Engineer: The target is a bacterial phosphoribosylglycinamide formyltransferase, with this sequence: MGHPIMFDAADPLLARLRQVCLALPDAAEKISHGRPNWYTTKVFAVYGGSVKGDHANPLLSRALLFLPDPEERAALEQDERFHVPAYYGPAGWLALPLDDGPDGGDPGPDWDEVAELVESSYRQTAGTRRVARLDDERGRARD

The starting design is a 65-residue minibinder: SGLTEAQRQKMLRQLLAIVEEGKGMPDEELEDIMQEFLIQALDDEEDIRFFWRIFEVLLERRRQQ

Analyst: All structures and binding outcomes here come from computed models of the complex, not from measurements.

Engineer: How does Q40V in the binder look for binding?

Analyst: Q40, on helix 2, rests against target K42 and V43. Its backbone hydrogen-bonds to K42 and its side chain to the V43 backbone. The outlook is poor: predicted binding falls far below that of the starting design, which stays as our reference. The variant has no reliable placement on the target, plausibly because valine lacks glutamine's reach and hydrogen-bonding amide.

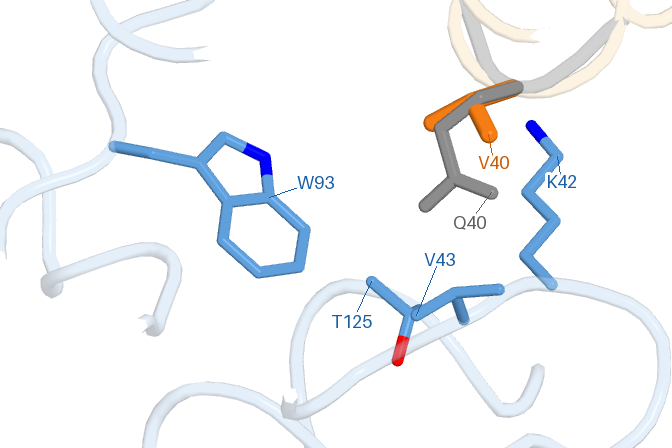
Q40V is overlaid on the reference pose near target K42, V43 and W93, with the old side chain gray, the new one orange and target residues blue. Here and below, any dashes link polar atoms that lie close in one sampled model; the text goes by what most predictions agree on, which may be fewer bonds.

Engineer: Is E36D an improvement over the reference?

Analyst: E36, also on helix 2, only grazes target S32 and H33. No, the prediction is a step backward, and the binding position becomes uncertain. Aspartate keeps the charge but is one carbon shorter, which may leave it poorly placed in this particular design.

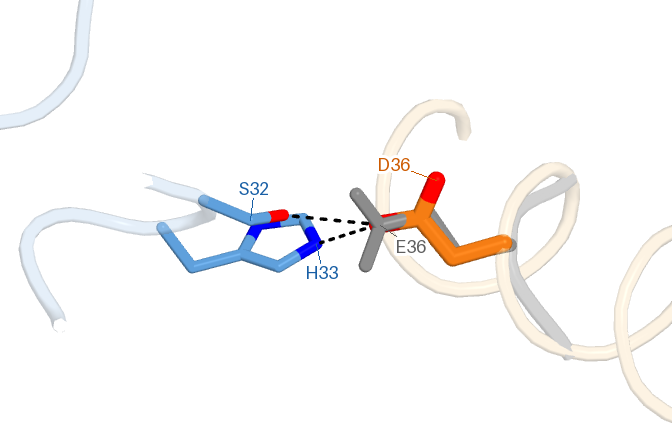
E36D is shown beside target S32 and H33.

Engineer: After E36S, at that same lightly touching position, how well is the binder expected to bind?

Analyst: Probably far less well than before. No convincing complex emerges from the prediction. Serine gives up both length and charge, so the acidic group may matter more than its faint contacts suggest.

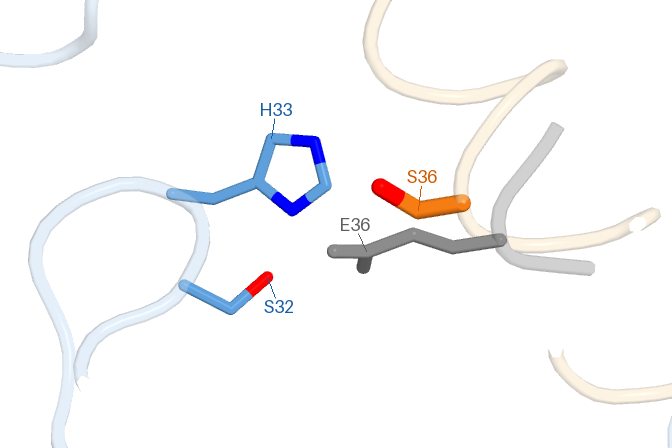
E36S appears with target S32 and H33.

Engineer: Is the E21Y variant predicted to bind more tightly than the reference?

Analyst: E21, on helix 1, lies against target K52 and Y87, and hydrogen-bonds to Y87 through both backbone and side chain. No, it is predicted to bind much less tightly, with no dependable pose. A bulky ring probably cannot reproduce glutamate's bond to the target backbone.

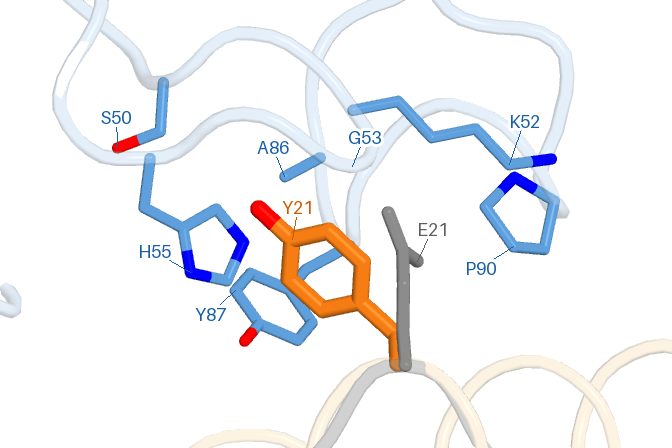
E21Y is overlaid on the reference pose among target K52, H55, Y87 and P90.

Engineer: What is the outlook for E29N?

Analyst: E29, on helix 2, touches target H3 and hydrogen-bonds to it. Unremarkable, with predicted binding about unchanged, so the reference keeps E29. N29 makes no lasting target contact, which suggests that the bond to H3 contributes little.

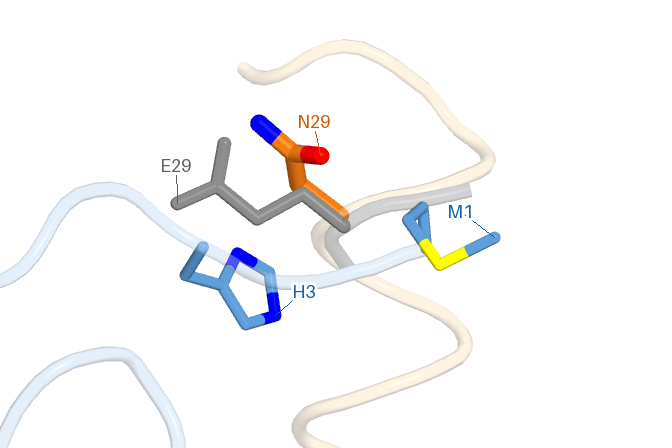
E29N is shown near target M1 and H3.

Engineer: Back beside target S32 and H33, is E36H an improvement?

Analyst: No, it is a large step backward in the prediction, and the binder finds no clear seat. Histidine can form hydrogen bonds, but its mostly neutral ring is probably a poor substitute for a carboxylate here.

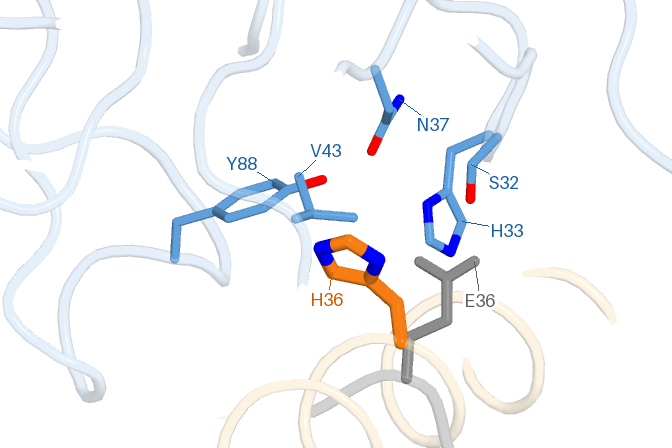
E36H is drawn with target S32, H33, N37 and Y88.

Engineer: How well is the binder predicted to bind after E36N/D43Y?

Analyst: E36 brushes target S32 and H33, while binder loop residue D43 forms a salt bridge with target K42. Binding is expected to be far weaker, and the pose is unresolved. Both mutations remove a negative charge and tyrosine cannot keep the salt bridge, but their effects cannot be separated.

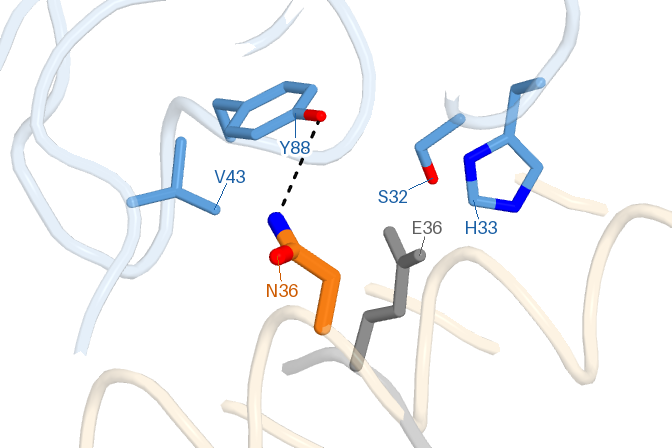
The E36N mutation is shown near target S32, H33, V43 and Y88.

Engineer: Is Q14R expected to make the binder hold more tightly?

Analyst: Q14, on helix 1, leans on target P90 and hydrogen-bonds to its backbone. No, less tightly, according to the prediction. The new contacts are uncertain, though a longer, charged side chain may fit awkwardly against the proline.

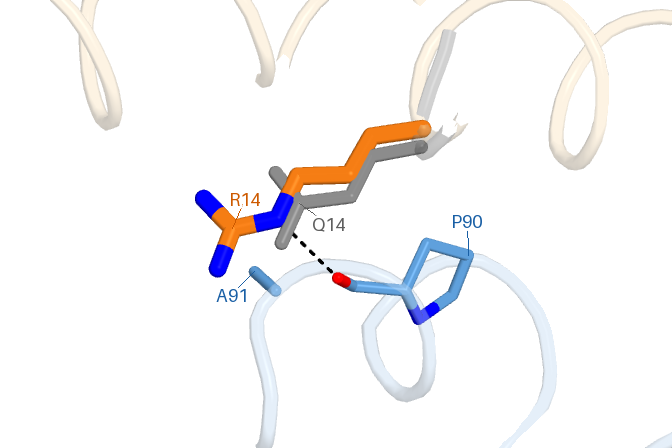
Q14R appears beside target P90 and A91.

Engineer: How does I18V look?

Analyst: I18, a turn further along helix 1, also sits against target P90. Promising: predicted binding improves, and this variant becomes the reference. V18 keeps the proline contact. Trimming one carbon may let the helix settle more comfortably while still offering a nonpolar surface to the ring.

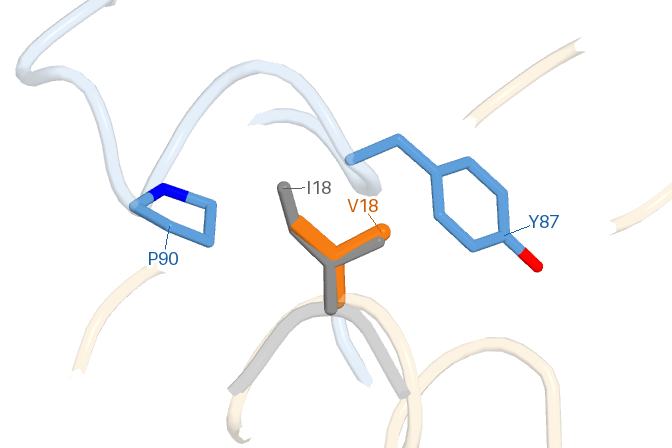
I18V is shown with target Y87 and P90.

Engineer: Is I33N an improvement over this new reference?

Analyst: Binder I33, on helix 2, nestles against target H33 and Y87 in the starting design. No, the model shows a major setback, with no trustworthy pose. A small polar amide is probably ill suited to the aromatic surface that isoleucine covers.

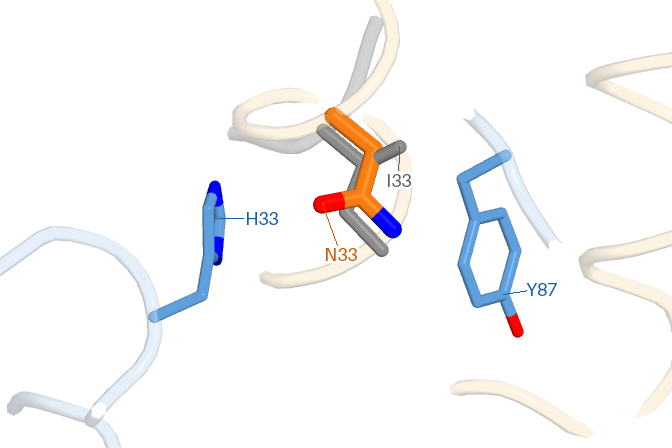
Binder mutation I33N is drawn beside target H33 and Y87.

Engineer: After M25V, how well is it expected to bind?

Analyst: M25, in the loop between the first two helices, lies against target Y87. Probably better than before, the prediction says, so V25 joins V18 in the reference. Valine only skims Y87, and that reduced contact does not itself explain the gain.

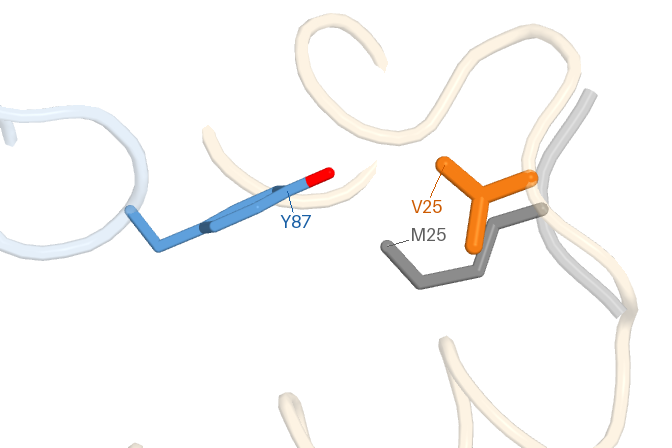
M25V is shown next to target Y87.

Engineer: Is I33L/E36T predicted to bind more tightly than that?

Analyst: In the current reference, binder I33 contacts target Y87, and E36 now hydrogen-bonds to target S32 and H33 while resting on the histidine. No, modelled binding is much weaker, and the placement is unreliable. Threonine removes the carboxylate and leucine reshapes the nonpolar contact, so either or both could be responsible.

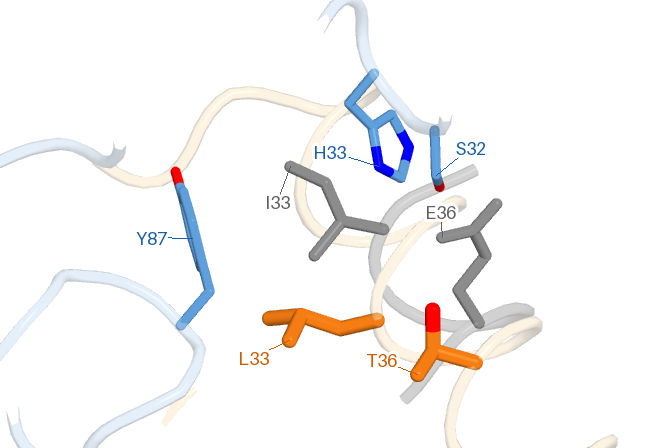
I33L/E36T is overlaid on the reference pose near target S32, H33 and Y87.

Engineer: How does A41N look for binding?

Analyst: A41, at the end of helix 2, has only glancing contact with target K42. Promising: computed binding improves, and N41 is carried forward. It lightly touches target K42 and A91. Asparagine often suits helix ends, so it may help shape the following loop.

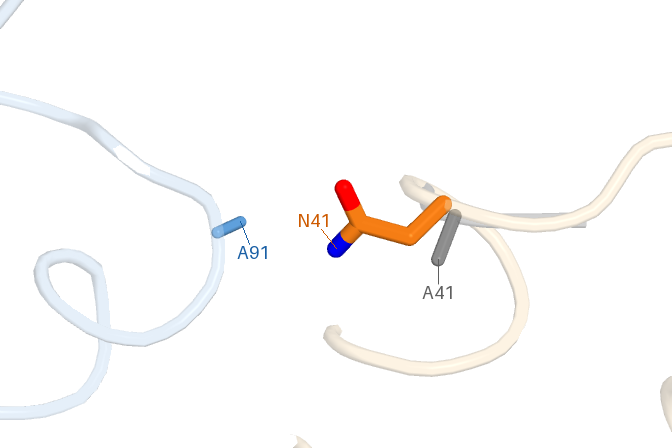
A41N appears near target A91.

Engineer: Is N41E, replacing that lightly touching asparagine, an improvement?

Analyst: No, it is predicted to be a long step backward, leaving no well-defined complex. Glutamate's charge or extra length may disturb this helix end.

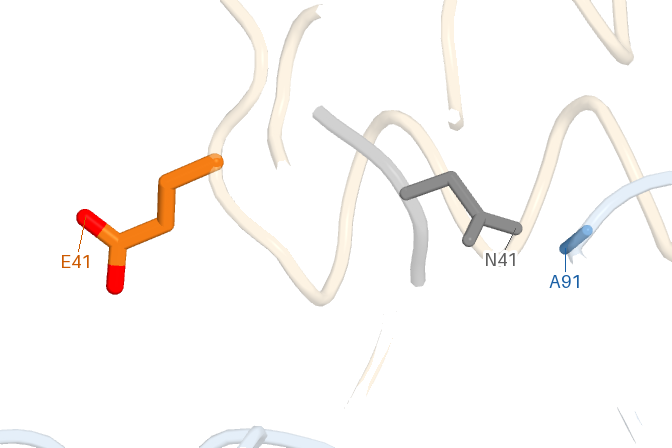
N41E is overlaid on the reference pose beside target A91.

Engineer: And with N41T at the same spot, how well is it predicted to bind?

Analyst: Probably far less well than the reference. In the model, T41 still grazes target K42 and A91, but neighbouring binder L42 loses its backbone hydrogen bond to target K42. That suggests position 41 acts through local backbone shape, which branched threonine may distort.

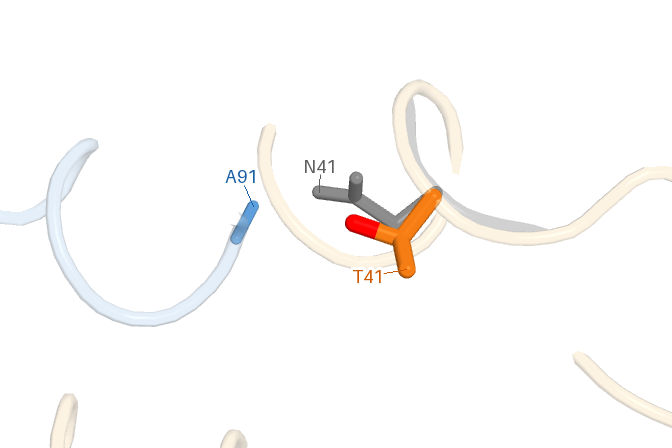
N41T is shown with target A91.

Engineer: Is E21Q/E36H expected to bind more tightly than the reference?

Analyst: E21 sits against target K52, Y87 and P90 and hydrogen-bonds to Y87, while E36 bonds to target S32 and H33. No, far less tightly in the prediction, with no settled pose. Both carboxylates are gone. E36H alone was already very unfavorable in the starting design, so this says little about E21Q itself.

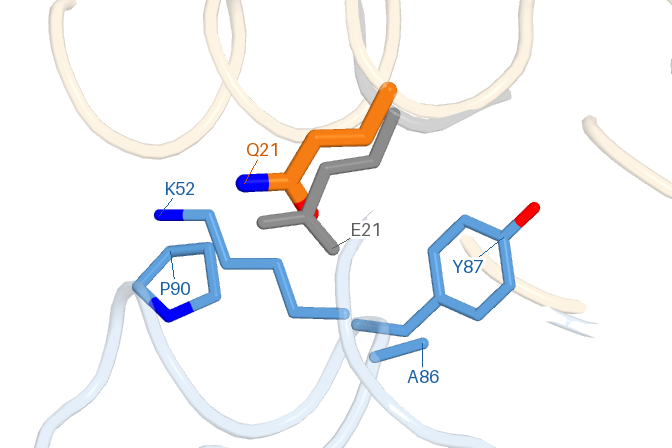
The E21Q mutation is overlaid on the reference pose among target K52, A86, Y87 and P90.

Engineer: What is the outlook for Q40Y/N41L?

Analyst: Q40 hydrogen-bonds to target K42 and V43, and N41 brushes target K42 and A91. Poor: predicted binding deteriorates sharply, and the binder cannot be placed with confidence. Exchanging two amides for bulkier, more hydrophobic groups may disrupt the hydrogen bonding here, though neither mutation can be singled out.

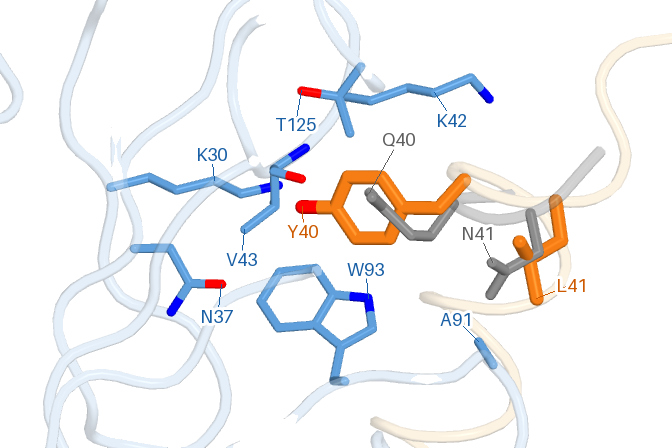
Q40Y/N41L is overlaid on the reference pose near target K42, V43, A91 and W93.

Engineer: Is Q35R/E36D an improvement over the reference?

Analyst: Q35, on helix 2, has no persistent target contact, while E36 bonds to target S32 and H33 and rests on H33. Yes, a predicted improvement, making this the reference. D36 keeps both hydrogen bonds without the packing, and R35 makes no regular contact either. E36D alone was unfavorable in the starting design, so R35 or the intervening mutations may help accommodate the shorter acid. Neither mutation can take the credit alone.

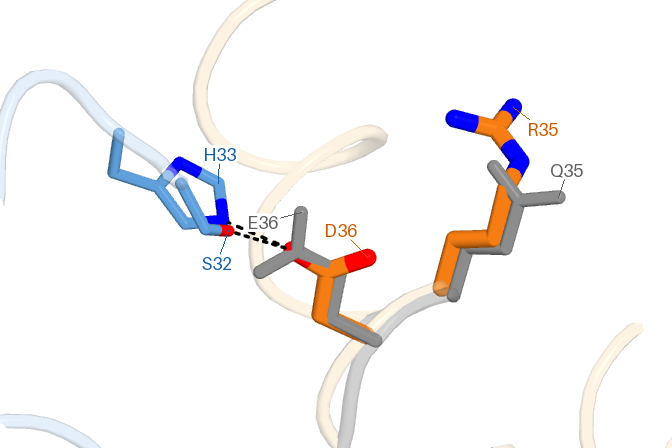
Q35R/E36D is shown with target S32 and H33.

Engineer: Which design comes out best overall?

Analyst: The one carrying I18V/M25V/Q35R/E36D/A41N. It has a confidently modelled interface and is predicted to bind far better than the start. Its sequence is: SGLTEAQRQKMLRQLLAVVEEGKGVPDEELEDIMRDFLIQNLDDEEDIRFFWRIFEVLLERRRQQ

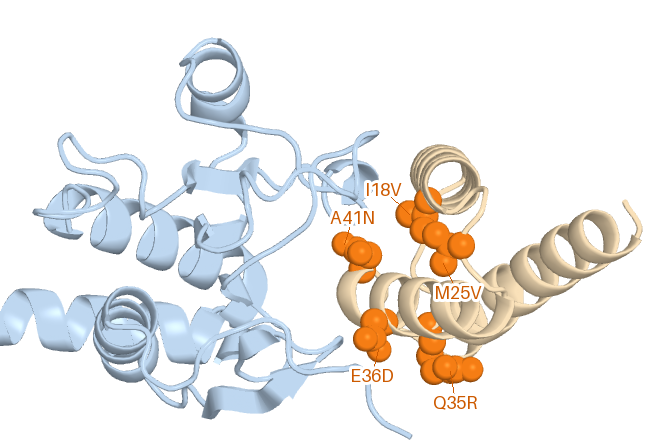
The whole final complex shows the target in pale blue and the binder in pale orange, with side chains that differ from the start as orange spheres.

Engineer: So what does this target want from a binder?

Analyst: The predictions favor compact packing around target P90, supplied by binder Q14, A17, V18 and F37, with valine preferred to isoleucine at 18. Target Y87 is met by nonpolar I33 and by the hydrogen bonds of E21. Valine outperforms methionine at binder position 25 despite touching less, and E29's bond appears dispensable.

They also favor an acid at binder position 36, facing target S32 and H33, with the better length apparently depending on the surrounding sequence. Target K42 and V43 are held by binder Q40, the L42 backbone and the D43 salt bridge, with asparagine the best residue tried at 41.

The mutations to avoid, on these predictions, are those that remove the acid at 36, put valine at 40 or asparagine at 33, add the bulk of arginine at 14 or tyrosine at 21, or replace N41 with glutamate or threonine.